Designing a minibinder against a peptidyl-prolyl cis-trans isomerase

This site on a peptidyl-prolyl cis-trans isomerase mixes greasy side chains, charged loops and an exposed strand edge. How can one 72-residue binder satisfy them all? Every structure and binding outcome here comes from computation, not measurement.

Target sequence: MTQAKAGDTLHLHYTGKLDDGSVFDSSQGREPLSFTLGSGQIIPGLDKGVTGMEEGEKRTVRVEPEEAYGEHHPERMQAVDRANIPDDIPTEPGTQLQVQTQDGQTVNVTVAEANEKELVLDANHPLAGKALTFDVELVKIDA

Starting binder: SSRAYEAMLRVLRERFGLSPDEAERKLRELIRRFRRGDREAMYELAALLLRAFGPAGRIRPSRYMEEYFRLQ

Modelled complex:
Amino acid sequence: MTQAKAGDTLHLHYTGKLDDGSVFDSSQGREPLSFTLGSGQIIPGLDKGVTGMEEGEKRTVRVEPEEAYGEHHPERMQAVDRANIPDDIPTEPGTQLQVQTQDGQTVNVTVAEANEKELVLDANHPLAGKALTFDVELVKIDA
Amino acid sequence: SSRAYEAMLRVLRERFGLSPDEAERKLRELIRRFRRGDREAMYELAALLLRAFGPAGRIRPSRYMEEYFRLQ
């Protein structure tokens, strides 16, 4: 029985979930994700978690933030006046926005908080600080 | 740009309490990491830019984070 090892190309179906049960990404309905194990193509915790799997094996892999997208940095959040926000866009918490700064740079953010006067914009990765759970199935190993 | 570089240095000194030398070292390292494709450095630089300059009124929905969540 061949077990997945560093250097192998793996074909993997996955469903990624947060602790609240919401799905943040899934290969369902698409081709399996293809990657070379041990190459840094995927987050470290998942790379470690699928090592040693056999073809056809299913596994649930938990990844702590340190081995996923890192910790959440509160200093990367900023309150902004709603007067700077167009009235015609959604601003509910969780909304992903592309913001042009006054110097012309583009910054991607998530709305962390919203009220009538302010939005709190979060420039962290949306999964920063979150533990991730992957339900995976190893479809194929190309050794 | 020189203008963005100086503005980010000011944020590092004033909001993060770094000495001029510490701010310069940190920003140079962030830029170096960013040029190598380090995504953490990208997010830190983006946060510094937003704080230094603020939004310009051009804001629109984005789906970039969905693509970023995919394991590559």

Each step mutates the parent sequence, the best binder so far.

What's the likely effect of phenylalanine 16 to tyrosine, glycine 57 to alanine and serine 62 to leucine? Phe16 has no steady contact, Gly57 grazes the target's Asn84 and Pro86, and Ser62 pairs backbones with its Gln96. Likely a loss in binding. Leu62 keeps the pairing but trades the target's Leu97 and Gln98 for Asn108. Added bulk around the binder's strand may fit poorly, though no mutation is isolated.

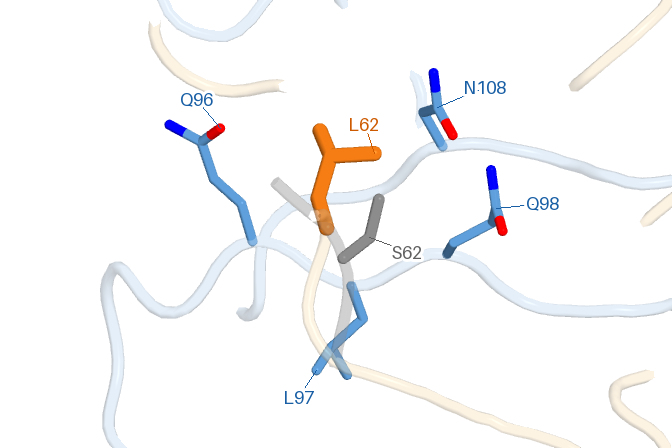
Serine 62 to leucine near Gln96, Leu97, Gln98 and Asn108, with the old side chain gray, the new orange and target residues blue. The close-ups each come from a single predicted structure, whose polar contacts are dashed; a bond that most other predictions lack is treated as absent in the text.

Is predicted binding gained or reduced with glycine 57 to tyrosine alone, in that loop beside the target's Asn84 and Pro86? Reduced. Tyr57 only brushes the target's Gln100 and Thr101, while its neighbors lose contact with Val80 and Pro86. The turn may need glycine's backbone freedom.

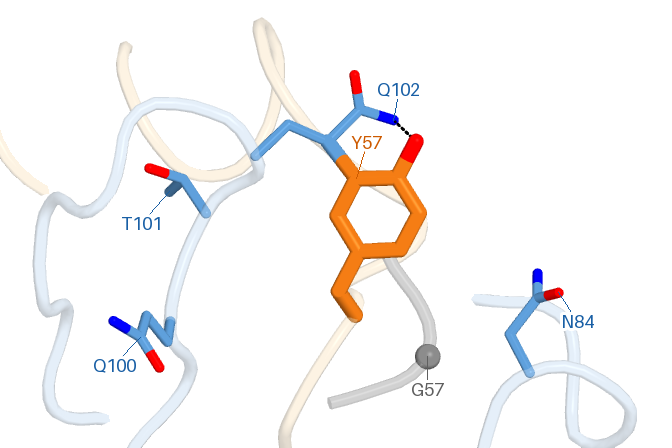
Glycine 57 to tyrosine, with the target's Asn84, Gln100, Thr101 and Gln102.

What happens if we go with methionine 8 to alanine, proline 55 to valine and leucine 71 to alanine? Met8 has no lasting contact, Pro55 rests against the target's Val80 and Asn84, and Leu71 against its Leu33, Ile42 and Phe134. Predicted binding gets weaker. Val55 makes only glancing contacts and Ala71 no steady ones, so lost packing or a looser turn could be responsible.

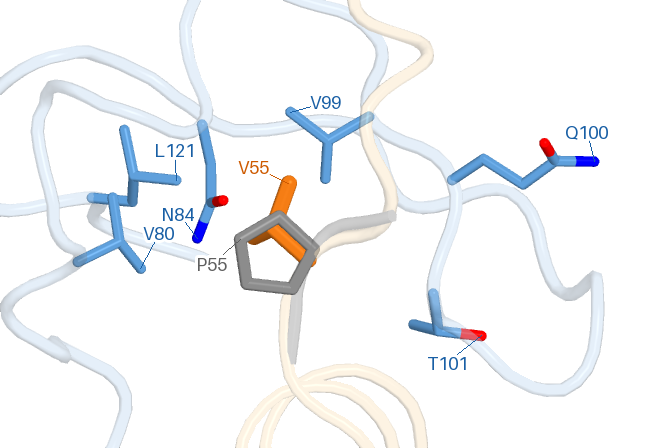
Proline 55 to valine among the target's Val80, Asn84, Val99 and Leu121.

What's the likely effect of the same two alanine mutations with arginine 51 to isoleucine instead? Arg51 hydrogen-bonds to the target's backbone at Glu75 and Met77. Likely no real change. Ile51 just leans on the target's Gln78, while the binder's Arg15 picks up bonds to Met77 and Gln78. The alanines are tolerated here, casting suspicion on Val55 in the previous step.

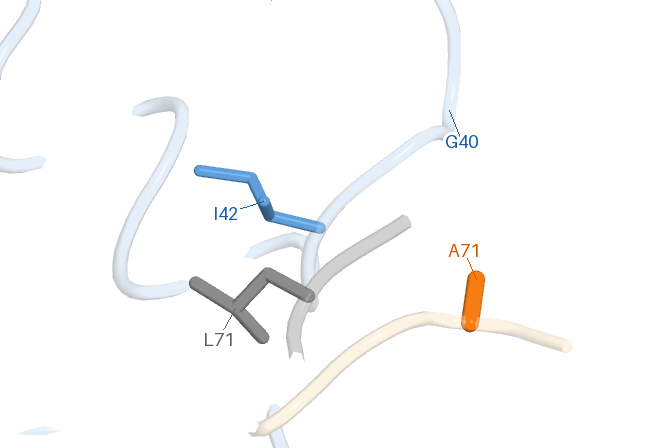
Leucine 71 to alanine near the target's Gly40 and Ile42, with the old binder overlaid on the new pose.

Is predicted binding gained or reduced with phenylalanine 34 to lysine, a second-helix position with no steady target contact? Gained, and this becomes the parent sequence. Lys34 makes no contact either, though the binder's Arg51, Pro55 and Gln72 form hydrogen bonds to the target's Gln78, Asn84 and Tyr69, and other contacts fade. Any benefit seems indirect, perhaps through the binder's fold.

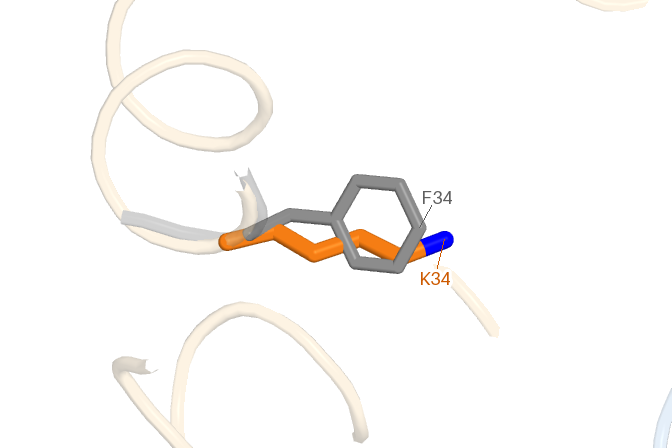
Phenylalanine 34 to lysine, with no target residue close enough to draw.

What happens if we go with glutamate 44 to aspartate, on the third helix, where Glu44 now just skims the target's Arg76? Predicted binding is roughly unchanged. Asp44 forms a salt bridge with Arg76 but also nears the target's negative Glu75, so attraction and repulsion may cancel.

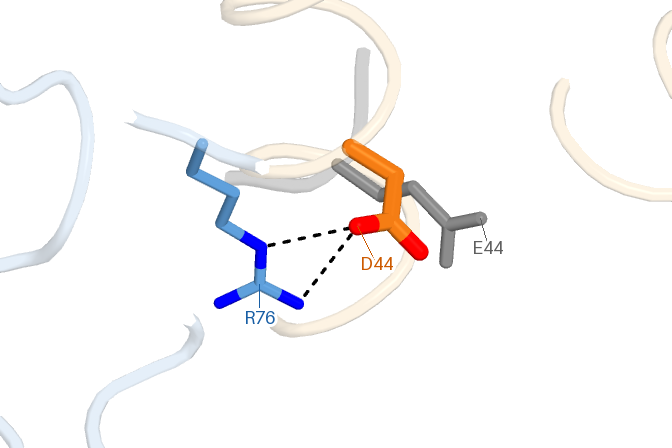
Glutamate 44 to aspartate beside the target's Arg76.

What's the likely effect of alanine 4 to lysine, tyrosine 43 to arginine and arginine 60 to leucine? Ala4's backbone bonds to the target's Asp103, Tyr43 lies against its Asn124 and His125, and Arg60 bonds to its Gln98 and Gln100. Likely a large loss in binding. Lys4 loses the Asp103 bond, Leu60 keeps only its backbone pairing with Gln98, and Arg43 brings positive charge near the target's Arg76. Each could contribute.

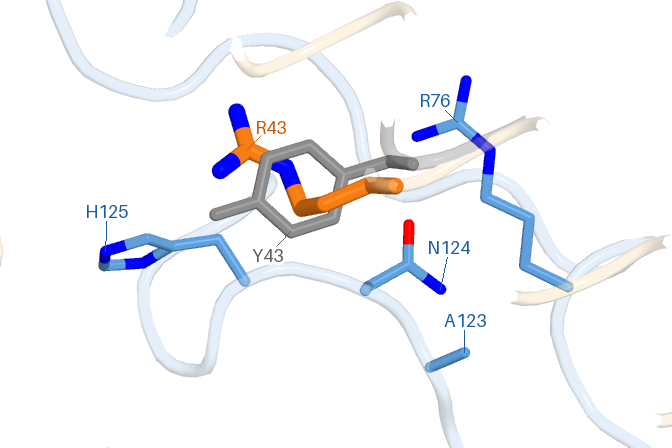
Tyrosine 43 to arginine, with the target's Arg76, Ala123, Asn124 and His125.

Is predicted binding gained or reduced with tyrosine 43 to alanine, removing the ring that meets the target's Asn124 and His125? Neither; it's about the same. Ala43 hardly reaches them. The ring appears dispensable, so its absence alone probably doesn't explain the previous loss.

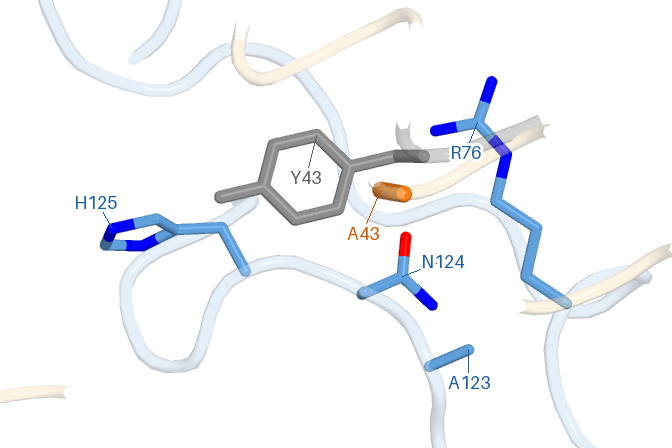
Tyrosine 43 to alanine beside the target's Arg76, Ala123, Asn124 and His125.

What happens if we go with alanine 4 to phenylalanine, arginine 63 to isoleucine and glutamine 72 to asparagine? Ala4 and Gln72 make backbone hydrogen bonds to the target's Asp103 and Tyr69, while Arg63 has no steady partner. Predicted binding gets much weaker. Both bonds go, as does the backbone pairing of the binder's Leu71 with the target's Ile43. Both ends of the binder may be less well anchored.

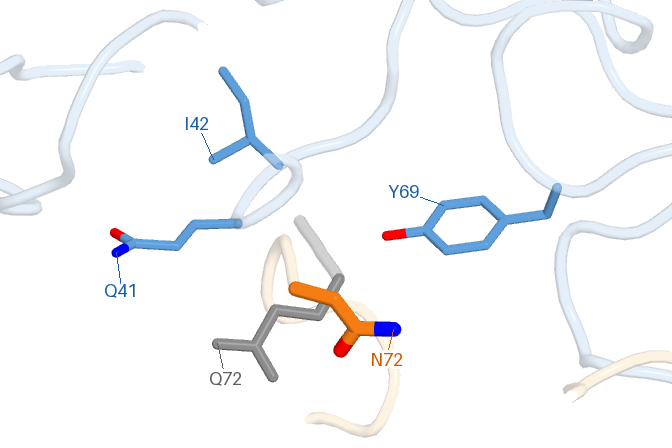
Glutamine 72 to asparagine near the target's Gln41, Ile42 and Tyr69.

What's the likely effect of glutamate 40 to aspartate, tyrosine 43 to phenylalanine and arginine 58 to glutamate? Glu40 salt-bridges the target's Arg76, Tyr43 meets its Asn124 and His125, and Arg58 pairs backbones with its Gln100. Likely no real change. All these interactions survive, presumably because the acid, the ring and the backbone remain.

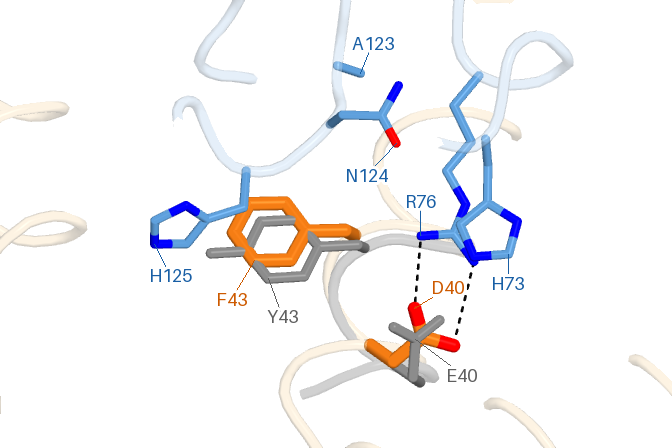
Tyrosine 43 to phenylalanine and glutamate 40 to aspartate, with the target's His73, Arg76, Asn124 and His125.

Is predicted binding gained or reduced with arginine 13 to valine, glutamate 44 to aspartate and arginine 51 to lysine? Arg13 has no stable contact, Glu44 skims the target's Arg76, and Arg51 bonds to its Glu75, Met77 and Gln78. Gained, and all three are carried forward. Asp44 bridges to Arg76, and Lys51 keeps the backbone bonds to Glu75 and Met77, which suit a positive donor. Since Asp44 alone changed little, the gain probably involves its companions.

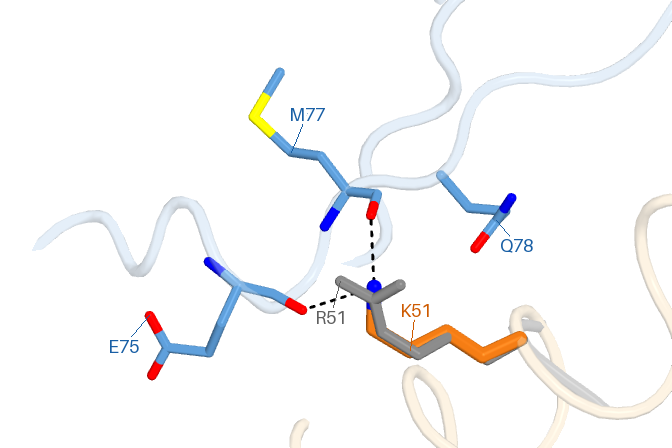
Arginine 51 to lysine beside the target's Glu75, Met77 and Gln78.

What happens if we go with arginine 15 to valine, glutamate 29 to aspartate and glutamate 40 to aspartate? Arg15 bonds to the target's Gln78, Glu29 has no steady contact, and Glu40 engages its His73 and Arg76. Predicted binding improves, giving a new parent sequence. Asp40 holds Arg76 but releases His73, and neither Val15 nor Asp29 steadily touches the target. The contacts don't explain this gain.

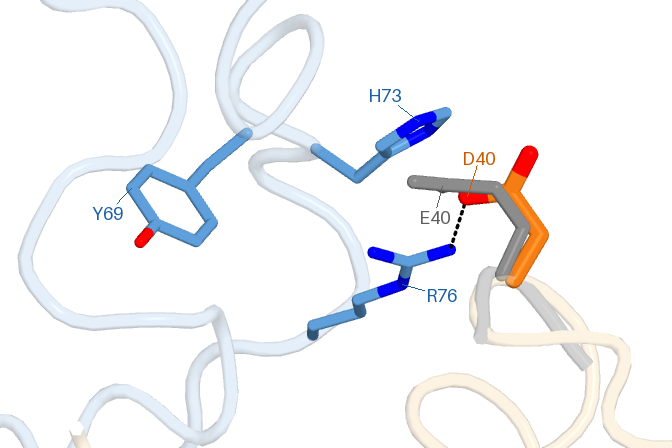
Glutamate 40 to aspartate, with the target's Tyr69, His73 and Arg76.

What's the likely effect of alanine 46 to methionine, where the third helix lightly touches the target's Val107 and Ala123? Likely a loss in binding. Met46 does settle against Val107, but the space may be too tight for a long side chain. More contact need not mean a better fit.

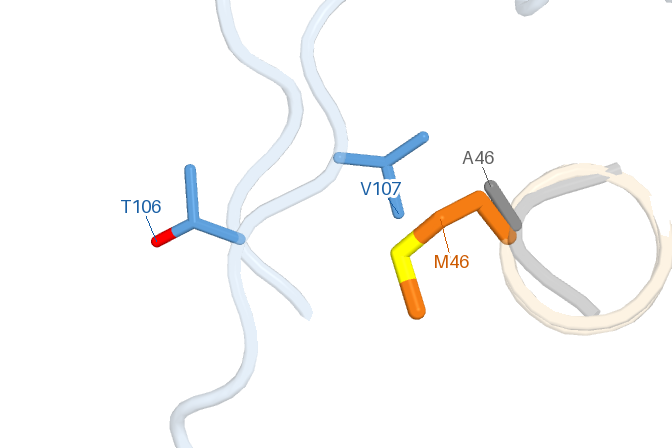
Alanine 46 to methionine near the target's Thr106 and Val107.

Is predicted binding gained or reduced with leucine 50 to aspartate, arginine 70 to leucine and leucine 71 to isoleucine? Leu50 nestles among the target's Gln78, Val109 and Leu121, Arg70 sits near its like-charged Arg30, and Leu71 meets its Tyr14, Leu33, Leu46 and Phe134. Sharply reduced, and the binder can no longer be placed reliably. With no trustworthy contacts to inspect, the main suspect is Asp50, a charge put into a largely greasy patch.

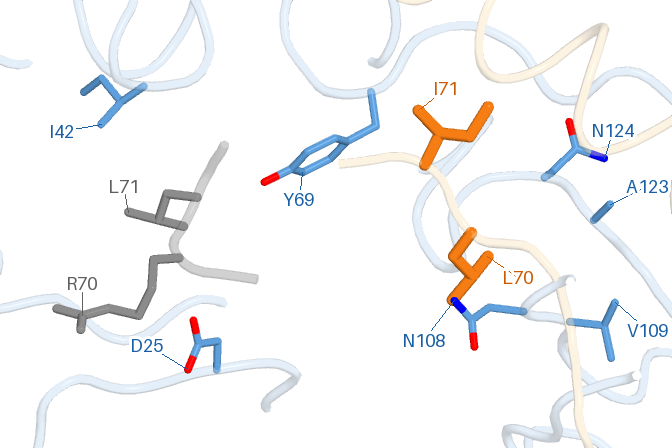
Arginine 70 to leucine and leucine 71 to isoleucine, overlaid on the earlier design's pose, with the target's Asp25, Ile42 and Tyr69.

What happens if we go with isoleucine 59 to phenylalanine, on the strand facing the target's Ile85, Leu97 and Val99? Predicted binding is roughly unchanged. Phe59 keeps Ile85 and Val99 and swaps Leu97 for Leu121, suggesting that this pocket accepts either hydrophobic shape.

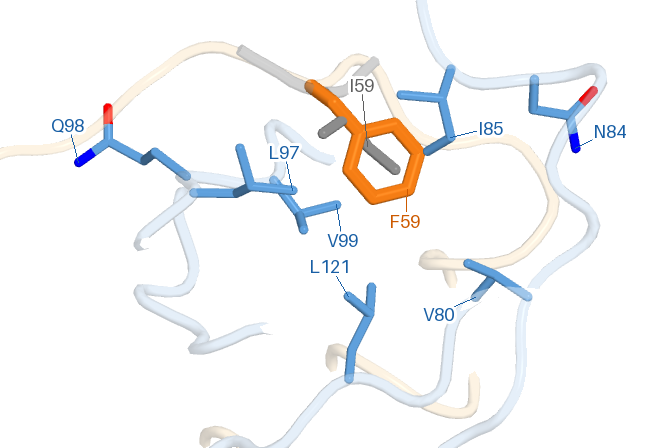
Isoleucine 59 to phenylalanine among the target's Ile85, Leu97, Val99 and Leu121.

What's the likely effect of alanine 4 to isoleucine, alanine 46 to phenylalanine and methionine 65 to arginine? Ala4 grazes the target's Asp103 and Gln105, Ala46 its Val107 and Ala123, and Met65 lies against its Gln96 and Pro126. Likely a large loss in binding. Ile4 meets Gln102, Phe46 presses on Thr101 and Val107, and Arg65 gives up Pro126. The binder's Leu50 also loses Val109, which fits crowding at position 46, though blame may be shared.

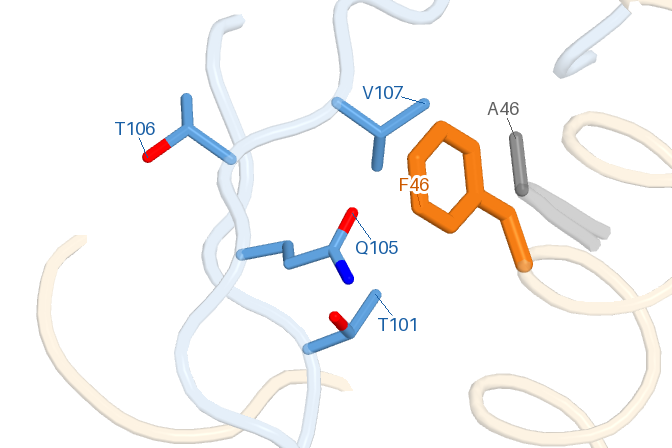
Alanine 46 to phenylalanine beside the target's Thr101, Gln105, Thr106 and Val107.

The best design is therefore the parent sequence carrying Val13, Val15, Asp29, Lys34, Asp40, Asp44 and Lys51. It is predicted to bind far better than the start, with a confidently modelled interface.

Final binder: SSRAYEAMLRVLVEVFGLSPDEAERKLRDLIRRKRRGDRDAMYDLAALLLKAFGPAGRIRPSRYMEEYFRLQ

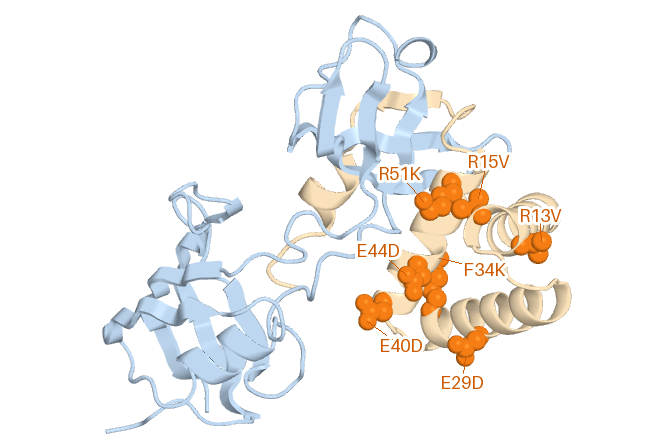
The final complex, with the target pale blue, the binder pale orange and side chains that differ from the start as orange spheres.

So what does this target want? The predictions favor a binder strand whose residues 58, 60 and 62 pair backbones with the target's Gln100, Gln98 and Gln96, led in by Pro55 and Gly57. They favor hydrophobic side chains at binder positions 50 and 59, acids at 40 and 44 facing the target's Arg76, and lysine at 51 for the nearby backbone. The binder's Phe69 and Leu71 cover another greasy patch, though alanine at 71 can be tolerated. Away from the interface, lysine is preferred to phenylalanine at 34.

The predictions argue against bulk at binder positions 46 and 57. With less certainty, since those mutations came in groups, they also disfavor large side chains at 4, positive charge at 43 and an acid at 50.